A tryptophan in a helical stretch of the target, with a leucine and a histidine right after it, marks one end of this binding site. From there the surface runs across a helix of mixed oily and polar side chains to a β-strand. The target is a bacterial MaoC-like domain-containing protein, and the binder is a nanobody, numbered sequentially along its chain. All the structures and effects on binding here are computed, and none is measured.

Target sequence: MAINIEIGQEIPGLSKTAFSPIEQDARNPIHTDEYAQKQGMQGALVPGSTLLSYMLEMLYNTFEEKWLHSGKINISFIGGGAVNGDQITTHGKIKSIDPQEGGNRITLDLWMENQDGVKIMVGEASCLR

Starting nanobody: QVQLVETGGGLVQAGGSLRLSCAASGNTSSILIMGWFRQAPGKQRELVAAILFSGRAYYADSVKGRFTISRDNTKGSVYLQMNSLKPEDTAVYYCAAQVLEPSFSVDTYWGRGTQVTVSS

Backbone model:
């Protein structure tokens, strides 16, 4: 589907229920529901790689194969992350469009919000289009 | 760091099947996107299929319905089942992985490739 590529426009974002069904690092207990219950938390912390994968899904949906060839991203995790069951949204807003060999390099401001409107990830990406 | 090793290439008659495997070594929990690309002689490298950490898959139009990508996130492996092969599928097939680095940026790593030859 065609995307309107203008500075200030957002690319299509995602809505996800954050969830890590299996702890991939059993040596790190903060990613278990059992640990969360012991600490009075609402659920296990979702790994940063899982949260980043939602952001990358948004970017891949827009840039497709060019993402693997020319995609660049840098992010910071903020706001304490997410726990299982949190409702999150991903956002990418076009910041600049720069002509290059092979197309235009699109630079985006990125952020991820939880159900309370709290930003839990911020960053920047770029990719040729 | 991640290293990628492809296996399963070879010579097959048209209409046949092959299954490619790509094994990652290193921090497999940091691998976010995996995929297969191919390059025929005299052509540019092109995407065949990609699969996200979530399991969502994407395919080139030329292989839809014939090829299936899958991944094992715990092993850091990706697979390409290639059915109904055509001579036009002849190429070197490369595994690719996009990996989260400790600096919180991502890099794409490429395998050395495996030859697939489909004879008529």
């Amino acid at each position: 589907m065609a995307i309107n590529i203008e500075i200030g426009q957002e690319i299509p974002g995602l809505s996800k229920t954050a969830f890590s069904p299996i702890e991939q690092d059993a040596r790190n207990p903060i990613h278990t529901d059992e640990y969360a219950q012991k600490q009075g938390m609402q659920g296990a912390l979702v790994p940063g790689s899982t949260l980043l994968s939602y952001m990358l899904e948004m970017l891949y949906n827009t840039f497709e194969e060019k993402w693997l060839h020319s995609g660049k991203i840098n992010i910071s995790f903020i706001g304490g992350g997410a726990v299982n069951g949190d409702q999150i949204t991903t956002h990418g807003k076009i910041k600049s469009i720069d002509p290059q060999e092979g197309g235009n390099r699109i630079t985006l401001d990125l952020w991820m919000e939880n159900q309370d409107g709290v930003k839990i990830m911020v960053g920047e990406a770029s990719c040729l289009r | 760091q991640v290293q990628l090793v492809e296996t399963g290439g070879g010579l097959v008659q048209a209409g046949g099947s092959l299954r490619l495997s790509c094994a990652a070594s290193g921090n497999t929990s940091s691998i976010l996107i995996m995929g297969w690309f191919r390059q025929a002689p005299g052509k540019q490298r092109e995407l065949v299929a990609a699969i996200l950490f979530s399991g969502r898959a994407y395919y080139a139009d030329s292989v839809k319905g014939r090829f299936t990508i899958s991944r094992d996130n715990t092993k850091g492996s990706v697979y390409l089942q290639m059915n109904s092969l055509k001579p036009e599928d002849t190429a070197v097939y490369y595994c690719a992985a996009q990996v989260l680095e400790p600096s919180f940026s991502v890099d794409t790593y490429w395998g050395r490739g495996t030859q697939v030859t489909v004879s008529s």

In the starting model, CDR1 lays L32 and I33 against the target's L52, L56 and L68, while CDR2 faces its E57, Y60 and N61. CDR3 reaches from the target's W67, which Q98 hydrogen-bonds, to the strand carrying I73, I75 and F77. The nanobody's framework residues F37, L47 and W110 cover the target's E65, L68 and H69. Every mutation below is in the nanobody.

If F53S/L100M/V106K is made, binding is likely to be much poorer, and the starting design stays. Originally, F53 grazes the target in CDR2, while L100 and V106 in CDR3 rest against the target's L52 and I73. The mutant cannot be placed reliably. A charged lysine beside an isoleucine is a plausible problem, but the mutations cannot be separated.

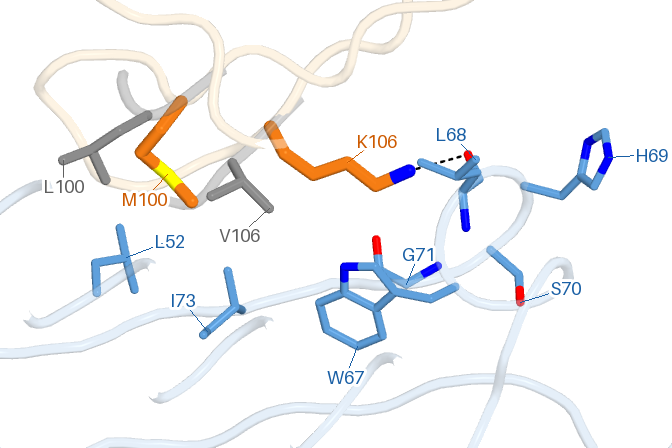
V106K and L100M near the target's L52, L68 and I73, with old side chains gray, new ones orange and target residues blue. These views use one predicted model apiece and draw its polar contacts as dashes; the text counts only contacts that most of the models share.

What is modeled next is S105T, and it appears to leave binding unaffected. The CDR3 serine only brushes the target's I73 and N74, whereas threonine, a methyl group larger, settles against N74. The closer fit brings no clear benefit, and the mutation is not kept.

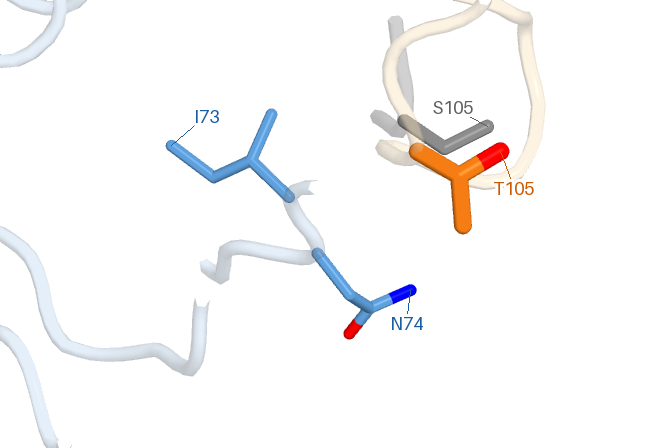
S105T beside the target's I73 and N74.

With L52K/L100F/T108Y, the nanobody likely ranks far below the starting design. These replace a CDR2 leucine lying against the target's E57, the CDR3 leucine on the target's L52, and a threonine that hydrogen-bonds the backbone of the target's L68. Tyrosine is probably too long to reproduce that bond, but with no dependable model of the complex, the cause remains open.

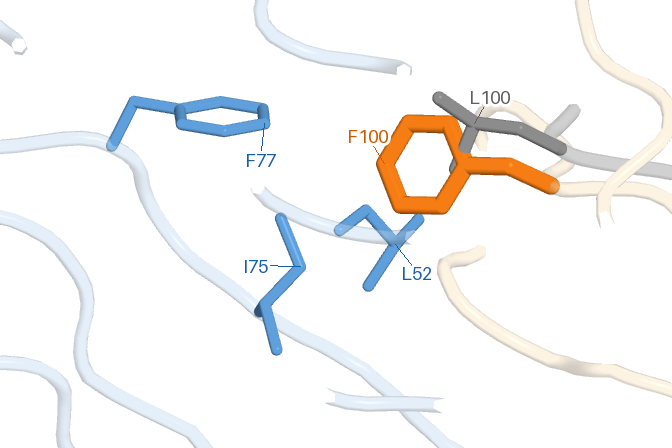
L100F near the target's L52, I75 and F77, with the mutant laid onto the earlier design's pose.

If L52I is made alone, binding is likely to be poorer. The leucine lies against the target's E57, and with isoleucine the binding mode becomes uncertain. The two are equally large and similarly oily, so I suspect shape: isoleucine branches closer to the backbone.

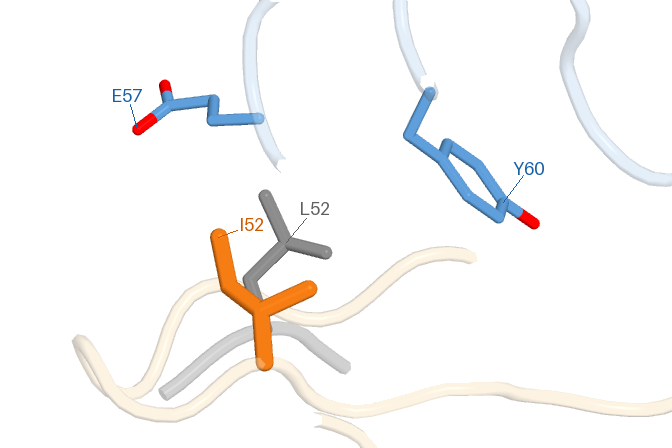
L52I by the target's E57 and Y60.

Modeling S54G/Y58N/V106I suggests that it impairs binding. Before the change, S54 skims the target's E57, Y58 leans on its Y60 and hydrogen-bonds its N61, and V106 meets its I73. No trustworthy arrangement emerges afterward. A looser CDR2, a lost ring or extra bulk in CDR3 could each contribute.

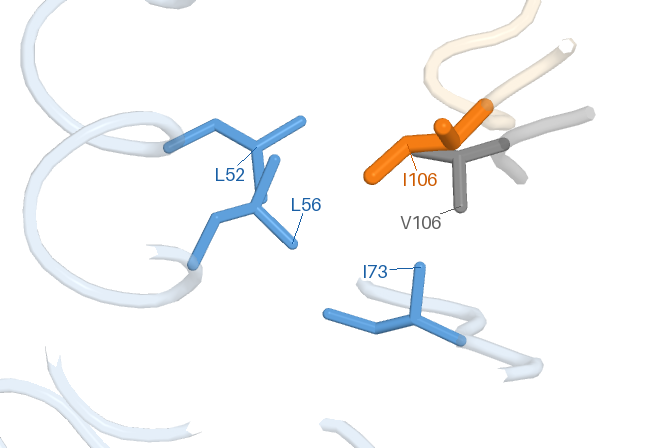
V106I among the target's L52, L56 and I73.

With L52V, the nanobody likely falls below the starting design. The leucine's contact with the target's E57 again gives way to an uncertain complex. Valine and isoleucine both branch at the β-carbon, which suggests that this position needs leucine's slimmer base and more distant fork.

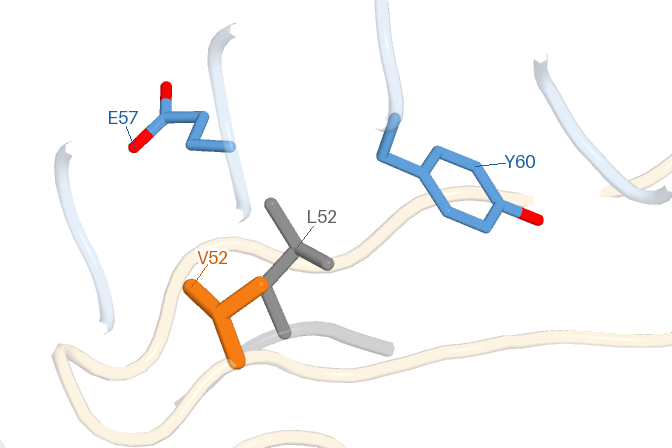
L52V by the target's E57 and Y60.

If F104L is made, binding is likely to be comparable. Like phenylalanine, leucine nestles against the target's I75 and F77 and keeps the backbone-to-backbone hydrogen bond with I75. An aromatic ring seems dispensable at this CDR3 position, though with nothing gained, F104 stays.

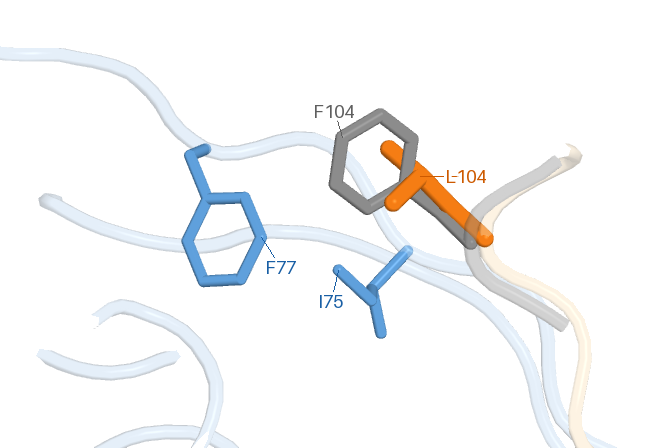
F104L against the target's I75 and F77.

The model of R56I appears to leave binding much as it was. The CDR2 arginine forms a salt bridge with the target's E57, while isoleucine simply rests against that glutamate. Perhaps the charge pair is worth little once the cost of shedding water is paid. The arginine is retained.

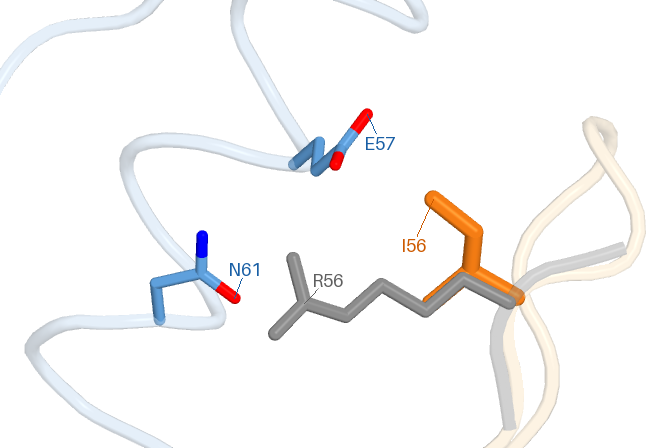
R56I near the target's E57 and N61.

With S54K, the nanobody likely ranks below the starting design. The serine just reaches the target's E57, so a lysine might seem a natural partner, yet the mutant finds no convincing placement. The contacts do not explain this; the CDR2 turn may have trouble accommodating a long side chain.

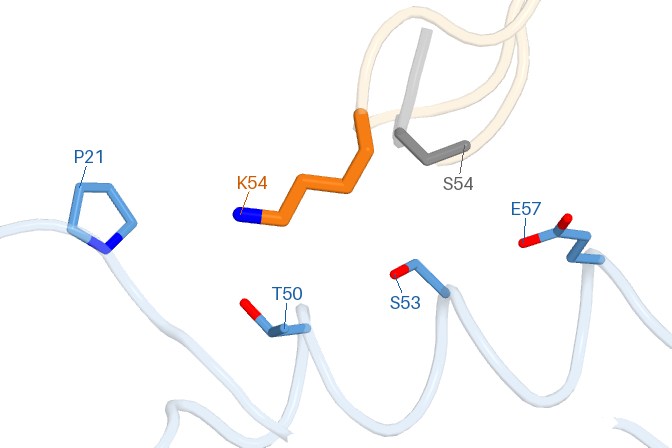
S54K near the target's P21, T50, S53 and E57.

If S105Y is made, binding is likely to be weaker. Serine lightly touches the target's I73 and N74, and tyrosine retains only a glancing contact with I73. Since threonine is tolerated, the ring may be too large to sit usefully along this strand.

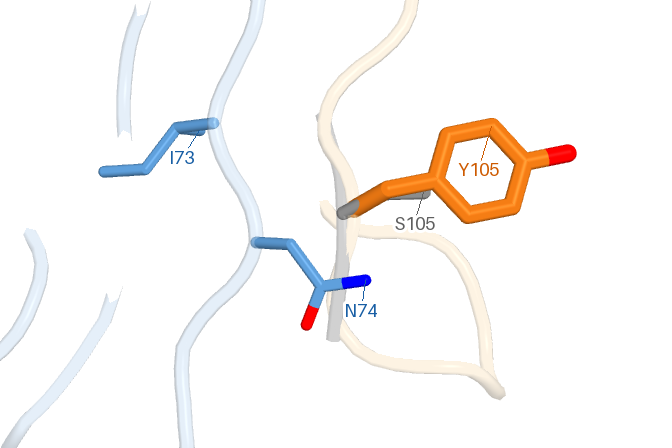
S105Y beside the target's I73 and N74.

Y58D, when modeled, appears to enhance binding, and it becomes the best design so far. Tyrosine lies against the target's Y60 and hydrogen-bonds N61; aspartate stays against Y60 and hydrogen-bonds it instead. The nanobody's R56 takes over the bond to N61, its F53 closes on the target's S53, and its Q98 gains a bond to the backbone of W67, although L47 loses its backbone bond to E65. A short acceptor seems to suit the target's tyrosine and may let CDR2 seat more closely.

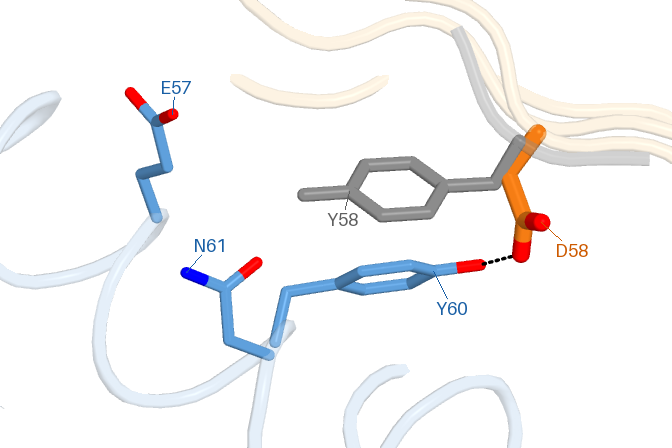
Y58D among the target's E57, Y60 and N61.

With L32Q added, the nanobody likely ranks above the Y58D design, so this mutation is carried forward too. The CDR1 leucine offers only nonpolar contact with the target's L52 and L56. Glutamine keeps that, adds S53 and hydrogen-bonds the backbone of S49, so its nonpolar stem and amide tip both appear useful. Elsewhere, the nanobody's I33 reaches the target's Y60 and S103 makes a backbone hydrogen bond with N74, while Q98's new bond and a contact between S105 and N74 drop away.

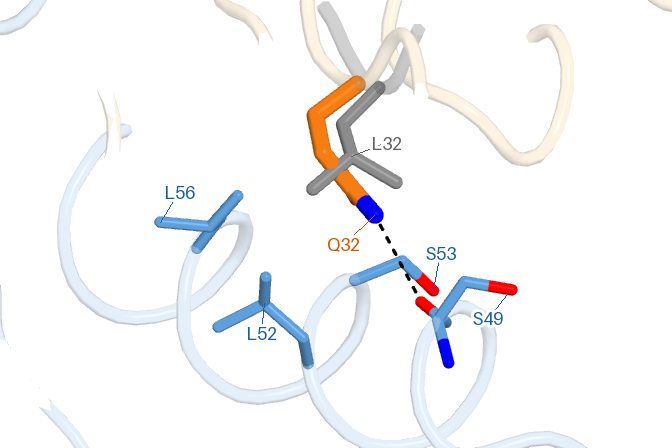
L32Q among the target's S49, L52, S53 and L56.

If Q32T/L100M/S105I is made, binding is likely to be far poorer than in the best design so far, which stands. Threonine keeps only the target's L56, giving up L52, S53 and the bond to S49. Methionine adds S49 to leucine's contact with the target's L52, and isoleucine sits more firmly on N74 than serine does. Q98 regains its bond to the W67 backbone, but S103 loses its own to N74. The lost reach at position 32 is my leading suspect, though it is not isolated.

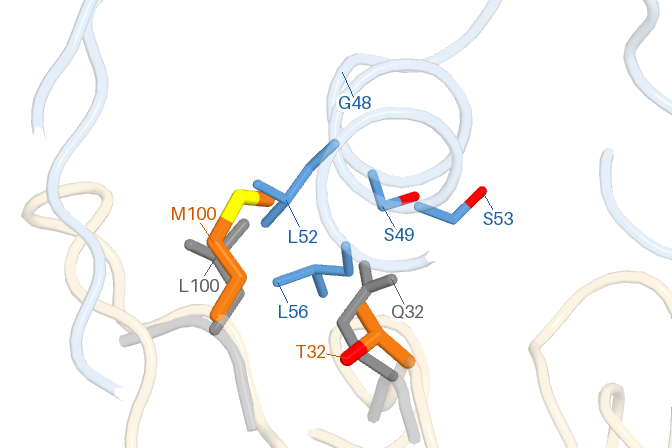
Q32T and L100M near the target's S49, L52, S53 and L56.

What is modeled in this case is F104G, and it appears to make little difference, so it is not adopted. Side-chain contact with the target's I75 and F77 vanishes, but the backbone bond to I75 survives. Again Q98 recovers its backbone bond and S103 loses its bond. Together with F104L, this suggests that position 104 contributes mainly through its backbone.

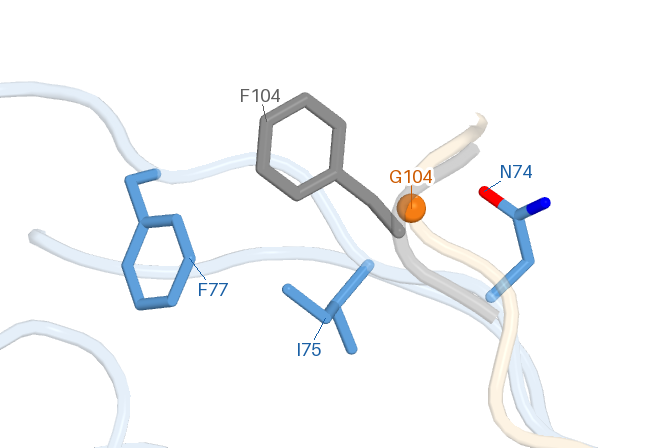
F104G by the target's N74, I75 and F77.

With S30L/L100F/S105T, the nanobody likely ranks above the best design so far, and all three mutations are kept. Position 30 in CDR1 goes from no steady contact to grazing the target's S49. Where L100 meets only the target's L52, phenylalanine spans S49, L52, I75 and F77, and T105 fits against I73 and N74 more closely than serine. S103's bond to N74 is lost. A ring bridging helix and strand is an attractive explanation, but L100F is never tested alone and also appears in the much poorer L52K/L100F/T108Y, so its share is uncertain.

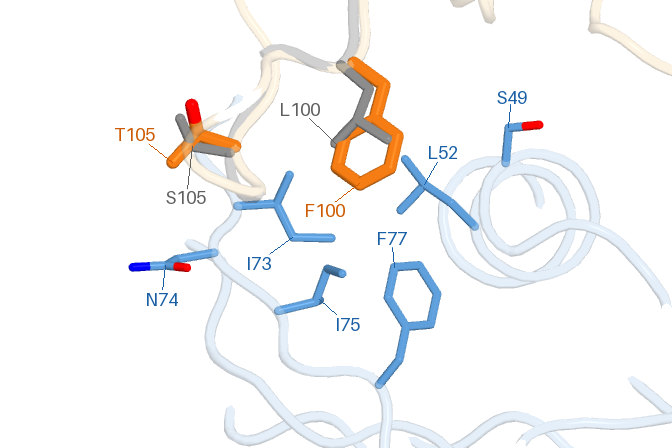
L100F and S105T against the target's S49, L52, I73, N74, I75 and F77.

The best design overall is therefore S30L/L32Q/Y58D/L100F/S105T, which has a confidently modeled interface and is predicted to bind far better than the start.

Final nanobody: QVQLVETGGGLVQAGGSLRLSCAASGNTSLIQIMGWFRQAPGKQRELVAAILFSGRADYADSVKGRFTISRDNTKGSVYLQMNSLKPEDTAVYYCAAQVFEPSFTVDTYWGRGTQVTVSS

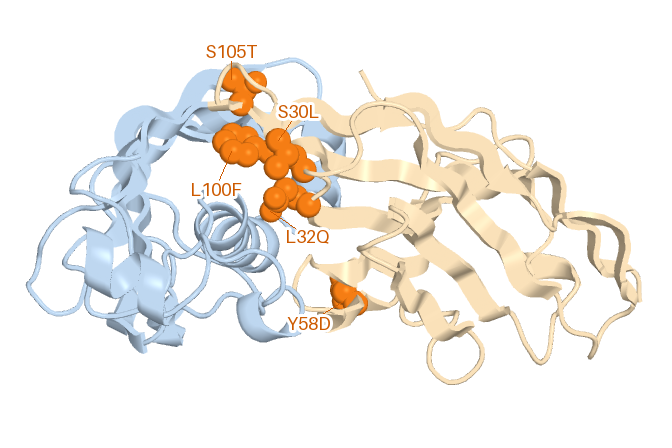
The whole final complex, with the target pale blue, the nanobody pale orange and side chains that differ from the start as orange spheres.

For this target, the predictions favor nonpolar cover combined with well-placed hydrogen bonds. The clearest preferences are a glutamine at nanobody position 32, long enough to cross the target's L52 and L56 and bond to the S49 backbone, and a short aspartate at 58 to engage the target's Y60. Leucine is favored at nanobody position 52. Phenylalanine at 100, between the target's helix and strand, and threonine at 105 are supported only in combination with S30L.

The backbone at nanobody position 104 pairs with the target's I75 whichever tested side chain it carries, and position 56 accepts isoleucine as well as arginine. The nanobody's Q98, T108, F37 and W110 hold the target's W67, L68 and H69, and V106 covers its I73, though none is tested singly. The predictions argue against β-branched residues at nanobody position 52, lysine at 54 and tyrosine at 105 and, more tentatively, against shortening 32 or putting a charge at 106.